Mutating a nanobody against N-(5'-phosphoribosyl)anthranilate isomerase

The target was N-(5'-phosphoribosyl)anthranilate isomerase: MKIKVCGMKFPGNIRDLSKLPVCYMGMIFYDKSPRFADGLTFADVNILPSHIQRVGVFVNADIDFIMEKVNKYNLGLVQLHGSESAAFCKELDKTIPVIKAFNVSDISDFGQTKVYEDACSYFLFDTKTPQHGGSGLKFDWQILDAYTGKRNFFLSGGISAGDTESIKKIQHPKFYGIDLNSKFETEPGLKDITQLQQFIKALVL

The starting nanobody, numbered sequentially rather than by an antibody scheme, was: QLQLVESGGGLVQAGGSMRLSCAASRNSSPLLVGWHRQAPGKQRELVAKIVMEITVYADSVKGRFTISRDNTKNTVYLQMNSLKVEDTAVYYCAASSDLLRFEYWGQGTQVTVSS

Co-folded model of the target and the binder:
Amino acid sequence: MKIKVCGMKFPGNIRDLSKLPVCYMGMIFYDKSPRFADGLTFADVNILPSHIQRVGVFVNADIDFIMEKVNKYNLGLVQLHGSESAAFCKELDKTIPVIKAFNVSDISDFGQTKVYEDACSYFLFDTKTPQHGGSGLKFDWQILDAYTGKRNFFLSGGISAGDTESIKKIQHPKFYGIDLNSKFETEPGLKDITQLQQFIKALVL
Amino acid sequence: QLQLVESGGGLVQAGGSMRLSCAASRNSSPLLVGWHRQAPGKQRELVAKIVMEITVYADSVKGRFTISRDNTKNTVYLQMNSLKVEDTAVYYCAASSDLLRFEYWGQGTQVTVSS
């Protein structure tokens, strides 16, 4: 299982993240996001050790904009989180590994992945956790058993420190890693490094 | 790519101590390092691992074995105290860039504990 931390925006926060056992760091290049990585220089990102892959996150961006960020930050992967077509993904994947994100709320949502299987290197399933309003309901990632595709996937969508035991129970043969973002922040784009460190420790034990 | 070479094995009497070493072939700091062992006729089992500053031990070795690493020497150690005959096994060093799953394995070193 790999750990991806997405929505990094601040140079000092990136430096602190680089000391954690994480494998992927995401920067969001979508100007409507409160986590838009608009102030980072190459030097700010280049302090990452080589085992942390740099992921650029885009929403329906054109190829020239994507490649500009790839070159500026020496990205190792791109994540396409919009409505990008399989043909667009396939062409880009010839140049740099592509993660295609899908919103998943029920088992029927996995059907949309079929046309992307030969177009992407990875999938990301952005799942929604049911709210814990007085009902006591918890999100059950058993929905992932409905995915029978060949591509490895990241699990995303509101993963929090309370999900350690549920994550450890995931045995899907294509489960590659988890994507951490908003539930580990003190403000949009600023990760709580102590909370991340404690969560990672709980996963290892 | 990453090559791991174990050393320090051999014959020791029950109740004795032994220190295993594992050298990596290049200057790296894998996220996960550990020791496994395989006794005759048994499956390979985890003995100890380190992830960040977290150490994890098999129940059978807790309090007797200590895993450590020296990143300046690219070396992982297993200090084995109060050895028992049932600790007799081939001991394998392992490392990974993965959090939970080992990618690279050494060839192993024999530890024999005599009564």
């Amino acid at each position: 299982m790999k750990i991806k931390v997405c929505g990094m925006k601040f140079p000092g926060n990136i430096r602190d993240l680089s000391k954690l056992p994480v494998c992927y760091m995401g920067m969001i290049f979508y100007d409507k996001s409160p986590r838009f990585a608009d102030g980072l220089t190459f030097a700010d990102v280049n302090i990452l050790p080589s085992h942390i892959q740099r992921v650029g996150v885009f929403v329906n961006a054109d190829i020239d904009f994507i490649m500009e960020k790839v070159n500026k930050y020496n990205l190792g992967l791109v994540q396409l989180h919009g409505s990008e077509s399989a043909a667009f993904c396939k062409e880009l994947d010839k140049t740099i590994p592509v993660i295609k994100a899908f919103n998943v709320s029920d088992i029927s949502d996995f059907g949309q992945t079929k046309v992307y299987e030969d177009a992407c290197s990875y999938f990301l399933f952005d799942t929604k956790t049911p709210q814990h309003g007085g009902s006591g309901l918890k999100f059950d990632w058993q929905i992932l058993d409905a995915y029978t595709g060949k591509r490895n996937f990241f699990l995303s969508g509101g993963i929090s420190a309370g999900d350690t035991e549920s994550i450890k129970k995931i045995q899907h043969p294509k489960f590659y890693g988890i994507d951490l973002n908003s539930k580990f922040e003190t403000e949009p784009g600023l990760k709580d490094i102590t909370q991340l460190q404690q969560f990672i420790k709980a996963l290892v034990l | 790519q990453l090559q791991l070479v174990e050393s320090g094995g051999g014959l020791v009497q029950a109740g004795g101590s032994m220190r295993l070493s594992c050298a990596a072939s290049r200057n790296s700091s894998p996220l996960l390092v550990g020791w496994h062992r395989q006794a005759p006729g048994k499956q390979r089992e985890l003995v100890a691992k380190i992830v960040m500053e977290i150490t994890v031990y098999a129940d059978s070795v807790k309090g007797r074995f200590t895993i450590s690493r020296d990143n300046t020497k690219n070396t992982v150690y297993l200090q084995m105290n109060s050895l028992k005959v049932e600790d007799t096994a081939v001991y394998y060093c392992a490392a990974s860039s993965d959090l939970l799953r080992f990618e690279y394995w050494g060839q192993g070193t024999q530890v024999t504990v005599s009564s």

All structures and binding outcomes described here came from computation, not experiment.

The first round tried V51Y+L99I+L100F, which came out about level with the starting design in the prediction. In the nanobody's CDR2 loop, Tyr51 kept valine's contact with target Val204 and added packing and a hydrogen bond at target Pro21. In CDR3, Ile99 traded target Ile3 and Pro21 for Met1 and Leu203, while Phe100 reached beyond Met1 to Lys168 and Leu203. Nanobody Leu31 lost its contact with Pro21. Gains and losses may have cancelled, and the starting design remained the parent sequence, the one on which further mutations were made.

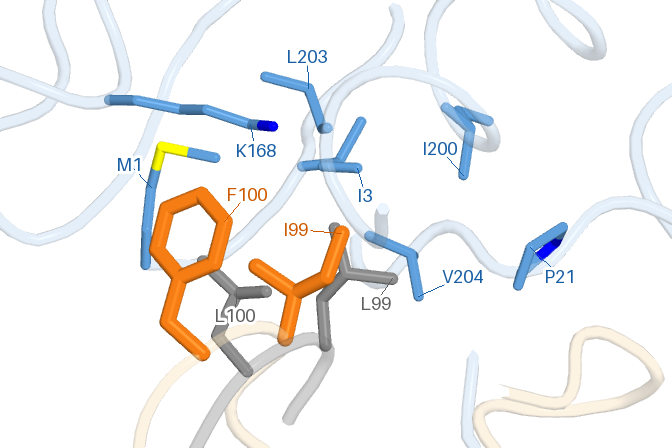
L99I+L100F is shown near target Met1, Ile3, Leu203 and Val204, with old side chains gray, new ones orange and target residues blue. Here and below, any dashes link polar atoms that lie close in one sampled model; the text follows the consensus of the predictions, so the two can differ.

In round two, I54S+V56T+S97A was predicted to destabilize the complex greatly. Nanobody Ile54 had rested against Lys201, Val204 and Leu205 at the end of the target's C-terminal helix, whereas Val56 and Ser97 had only grazed the target. Small, polar serine would cover that greasy patch poorly, but the variant could not be placed reliably, and no single mutation could be blamed.

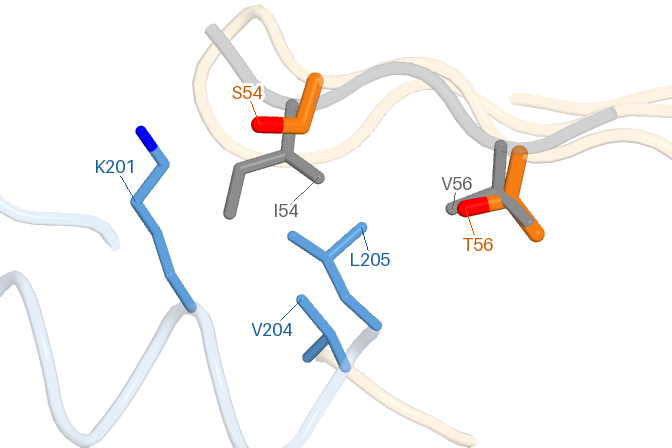
I54S+V56T is shown beside target Lys201, Val204 and Leu205.

Round three, K49L+M52T, came out behind in the prediction. In CDR2, Lys49 had brushed target Val204, and Met52 had lain against target Pro21. Threonine may have been too short to replace methionine on the proline ring, although the modelled binding position was too uncertain to tell.

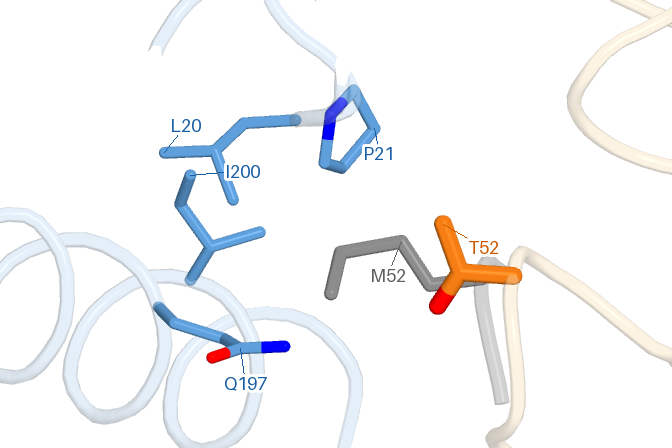
M52T is overlaid on the parent's pose near target Leu20 and Pro21.

Round four made S97D alone, and the variant was expected to be a weaker binder. Ser97 in CDR3 had lightly touched target Lys2 and Cys23. An aspartate near a lysine might seem attractive, but no dependable arrangement emerged, and the old contacts did not explain the loss.

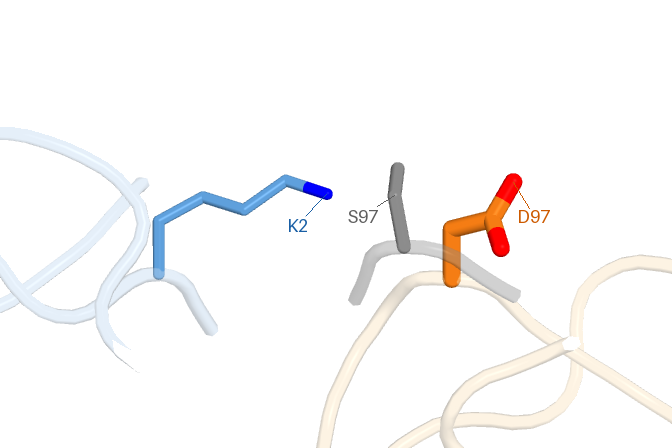
S97D is shown next to target Lys2.

In round five, E53S left predicted binding essentially unchanged. Neither glutamate nor serine at this CDR2 position held a lasting contact with the target, so the charge apparently mattered little. The parent sequence stayed as it was.

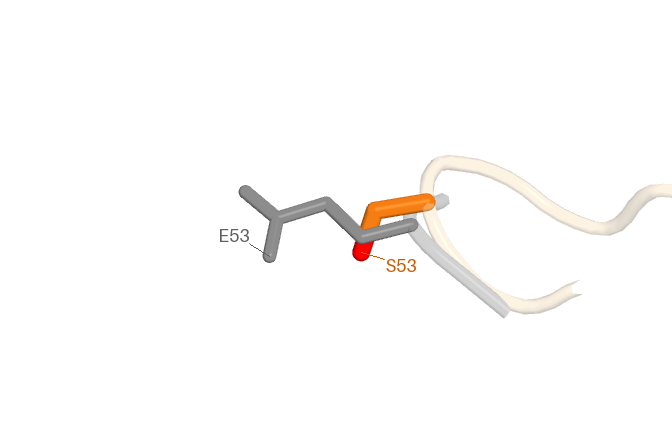
E53S is shown with no target residue near enough to draw.

Round six combined V56P+L99D+L100F and fell far behind in the prediction, with no trustworthy model of the complex. Nanobody Leu99 had sat among target Ile3, Pro21 and Val204. Burying a charged aspartate among such nonpolar groups is usually costly, though the rigid proline at 56 or the larger side chain at 100 could also have contributed.

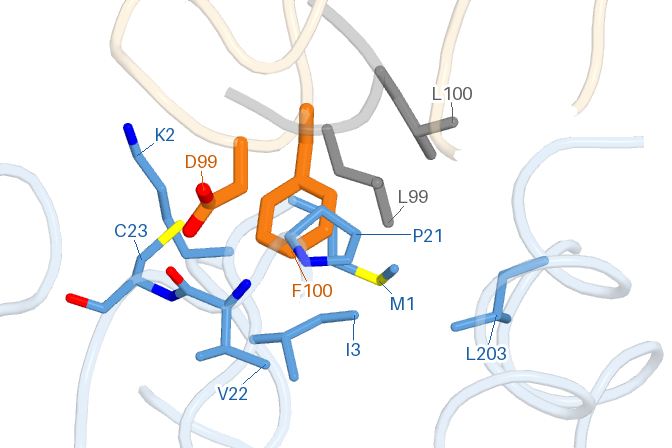
L99D+L100F is overlaid on the parent's pose near target Met1, Ile3, Pro21 and Leu203.

The variant in round seven, K49H+S97N, was expected to be a much weaker binder. Both original residues had made only glancing contacts, Lys49 with target Val204 and Ser97 with target Lys2 and Cys23. The variant's placement was unresolved, and such light contacts did not account for so large a drop.

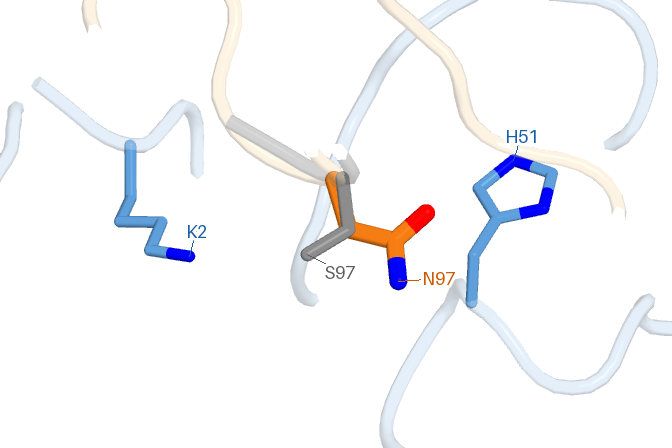
S97N is shown near target Lys2 and His51.

Round eight tested D98S, which was predicted to destabilize the complex. Asp98 in CDR3 had leaned on target Met1 and hydrogen-bonded to its backbone. Shorter, uncharged serine probably held the target's N-terminus less well, although its own contacts could not be established.

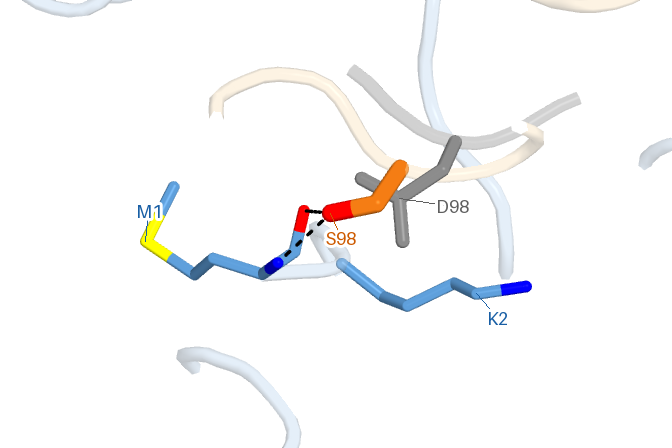
D98S is shown beside target Met1 and Lys2.

In round nine, L31N+V56F+L99Y came out far behind in the prediction and gave no clear binding mode. Leu31 in CDR1 and Leu99 in CDR3 had both touched target Pro21. Aromatic rings at nanobody positions 56 and 99 may have crowded the interface, but their effects could not be separated from that of Asn31.

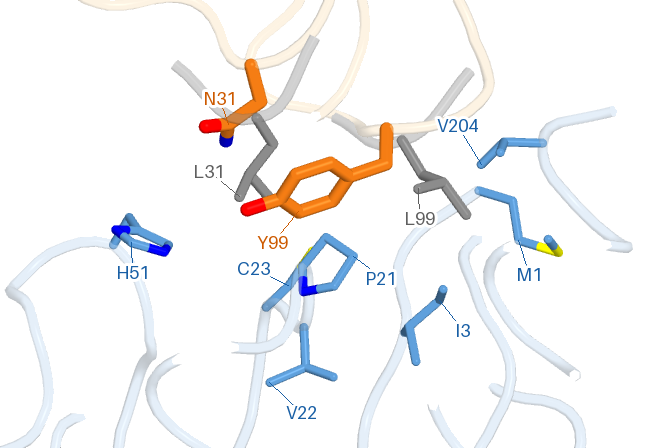
L31N+L99Y is shown near target Ile3, Pro21, His51 and Val204.

Round ten paired E53S+V56A, and the result was expected to be a stronger binder. Nanobody Ser53 still made no steady contact. Ala56 skimmed only target Leu205, where valine had also skimmed Val204, and nanobody Met52 gained a contact with target Lys19. Because E53S alone had been neutral, V56A was the likelier cause, perhaps because a smaller side chain let CDR2 settle more comfortably. This variant became the parent sequence.

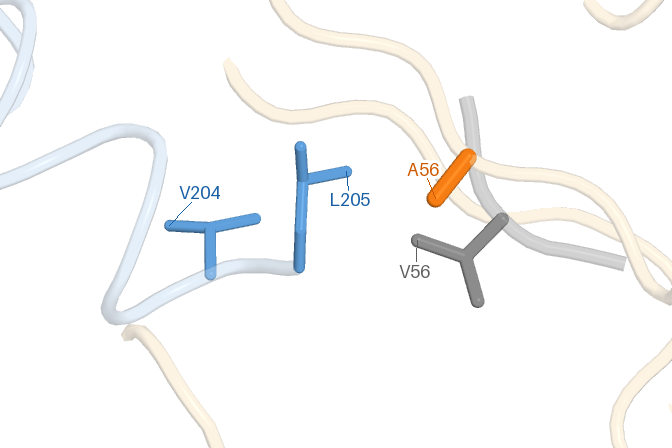
V56A is shown beside target Val204 and Leu205.

In round eleven, S28I+L31W+S97D was predicted to stabilize the complex. In the parent, Ser97 had by now formed hydrogen bonds to target Lys2; Asp97 kept the backbone bond and made a salt bridge with that lysine. In CDR1, position 28 stayed out of contact, Trp31 gave up leucine's contacts with target Pro21 and His51, and Pro30 met His51 instead. Nanobody Ile54 exchanged target Val204 for Pro21. Since S97D alone had lost ground earlier, any benefit from it seemed to depend on the surrounding mutations. All three were carried forward.

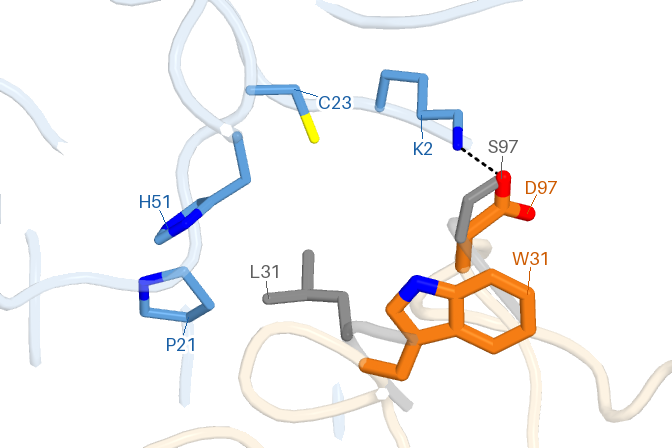
L31W+S97D is shown with target Lys2, Pro21, Cys23 and His51.

Round twelve introduced K49V, which came out far ahead in the prediction. In the parent, Lys49 lay against target Val204 and hydrogen-bonded to its backbone. Valine gave up the bond but kept the packing. On the nanobody, Leu32 replaced Val51 against Val204, framework Leu46 reached target Leu205, and Met52 reached target His51. Exchanging a long, charged side chain for a compact, nonpolar one plausibly let the hydrophobic surfaces close together, outweighing the lost bond. K49V joined the parent sequence.

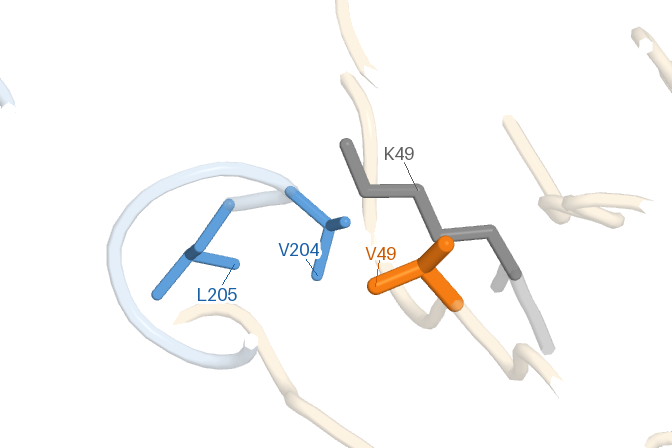
K49V is shown next to target Val204 and Leu205.

In round thirteen, P30S+I54F+T55Y was expected to give a much weaker binder. Nanobody Phe54 touched target Pro21, Ile200 and Lys201, just as isoleucine had. However, Ser30 lost proline's contact with target His51, Tyr55 made no stable contact, and nanobody Met52 left target Lys19 and Leu20. A new hydrogen bond from nanobody Ser53 to the Lys19 backbone apparently did not repay the lost packing.

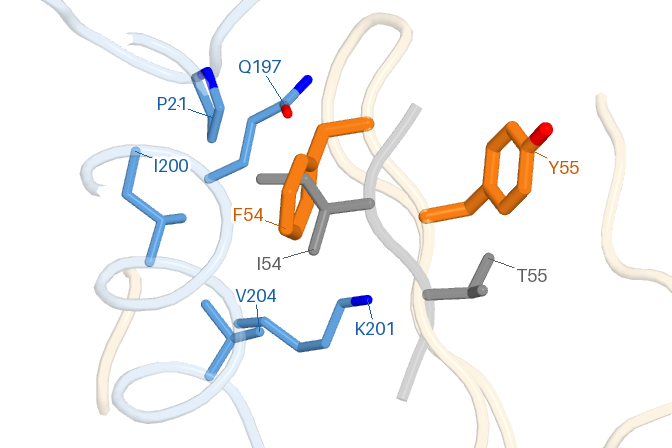
I54F+T55Y is shown near target Pro21, Ile200 and Lys201.

Round fourteen, Y57F+L99P, was predicted to destabilize the complex severely. Nanobody position 57 grazed target Leu205 with either ring. Leu99 had made a backbone-to-backbone hydrogen bond with target Met1 while nestling against Ile3 and Val204, but Pro99 merely touched Met1. Proline lacks both a backbone NH and leucine's reach, which made it the likelier culprit, though it was not tested alone.

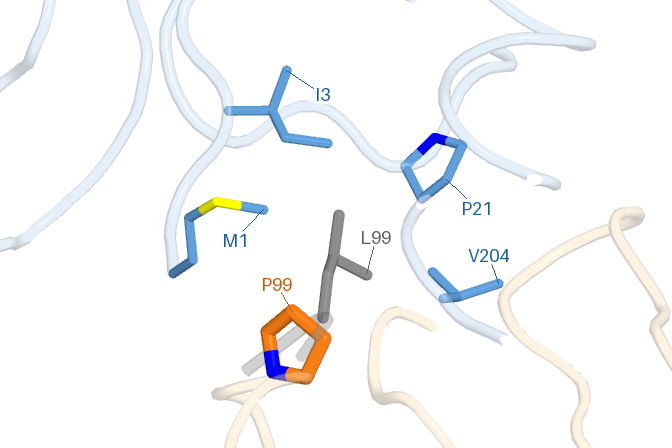
L99P is shown among target Met1, Ile3, Pro21 and Val204.

In round fifteen, M52Y+D98Y+L99M finished far behind in the prediction. Nanobody Tyr52 kept methionine's partners and added a hydrogen bond to target His51. Tyr98 gained packing with target Lys2 but lost the bond to the Met1 backbone, and Met99 traded target Val204 for Pro21. The losses in CDR3 may have outweighed the gains, consistent with the earlier D98S result.

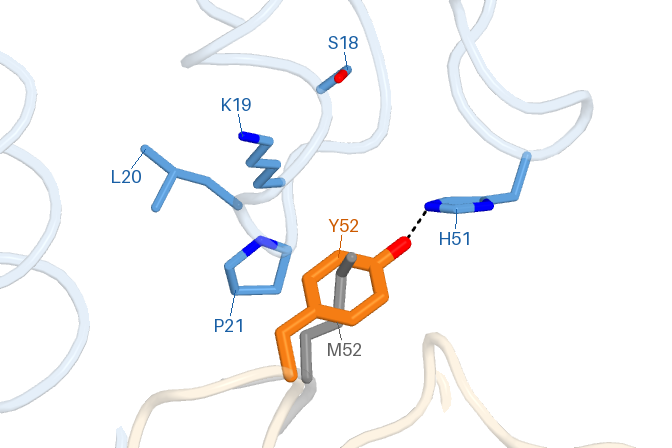
M52Y is shown with target Lys19, Leu20, Pro21 and His51.

Round sixteen made A56W, and the variant was expected to be a far weaker binder. Tryptophan touched target Lys201 and Leu205, as alanine did in the parent. Although nanobody Ile54 gained target Gln197, Leu46 and Val49 came away from target Leu205 and Val204, respectively. The large ring probably wedged these surfaces apart, in keeping with the earlier preference for alanine over valine.

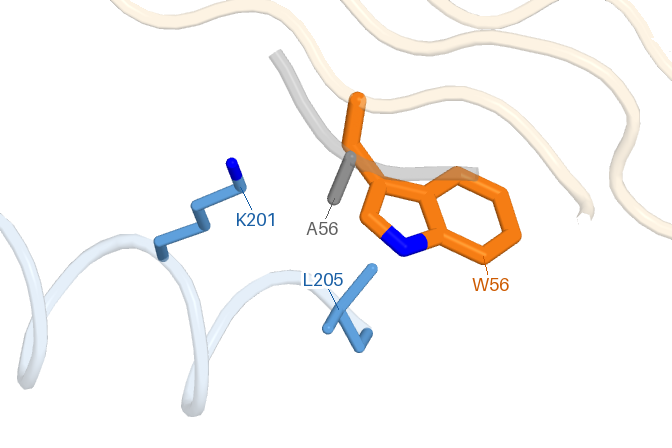
A56W is shown beside target Lys201 and Leu205.

In round seventeen, V49I+D97W+L100E was predicted to destabilize the complex sharply, and its binding geometry was uncertain. Nanobody Trp97 could not keep the salt bridge to target Lys2, Glu100 put a charge where leucine had lain against target Met1, Lys168 and Leu203, and Ile49 added bulk near target Val204. Any of these could have contributed.

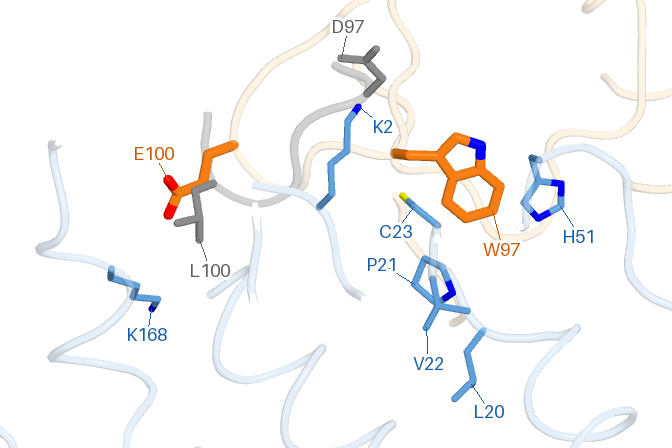
D97W+L100E is shown with target Lys2, Pro21, His51 and Lys168.

The best design was the one from round twelve, which carried S28I+L31W+K49V+E53S+V56A+S97D. It had a confidently modelled interface and was expected to be a much stronger binder than the starting nanobody.

Its sequence was: QLQLVESGGGLVQAGGSMRLSCAASRNISPWLVGWHRQAPGKQRELVAVIVMSITAYADSVKGRFTISRDNTKNTVYLQMNSLKVEDTAVYYCAASDDLLRFEYWGQGTQVTVSS

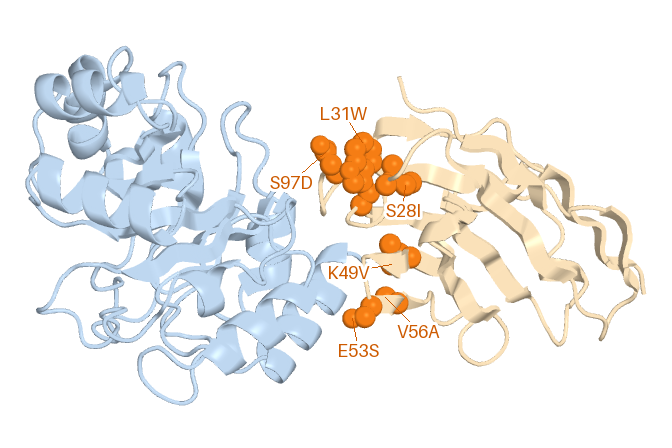
The whole final complex is shown with the target pale blue, the nanobody pale orange and the side chains that differ from the start as orange spheres.

Overall, the predictions favored a closely fitted hydrophobic surface with polar anchors at the target's N-terminus. In CDR3, Asp98 and the backbone of Leu99 hydrogen-bonded to target Met1, and Asp97 paired with target Lys2, though that aspartate was favored only alongside other mutations. Leucine suited position 99, against target Ile3 and Val204, and position 100, against Met1, Lys168 and Leu203.

At the target's C-terminal end, the clearest preferences were for compact, nonpolar Val49 and small Ala56, which joined nanobody Leu32 and Leu46 around Val204 and Leu205. Nonpolar Val51, Met52 and Ile54 covered target Pro21, and Pro30 met target His51, while nanobody position 53 tolerated either glutamate or serine. The predictions argued against lysine at 49, bulk at 56 and replacing Asp98. Less directly, since those mutations came in combinations, they also argued against small polar residues at 52 and 54, proline at 99, and negative charge at 99 or 100.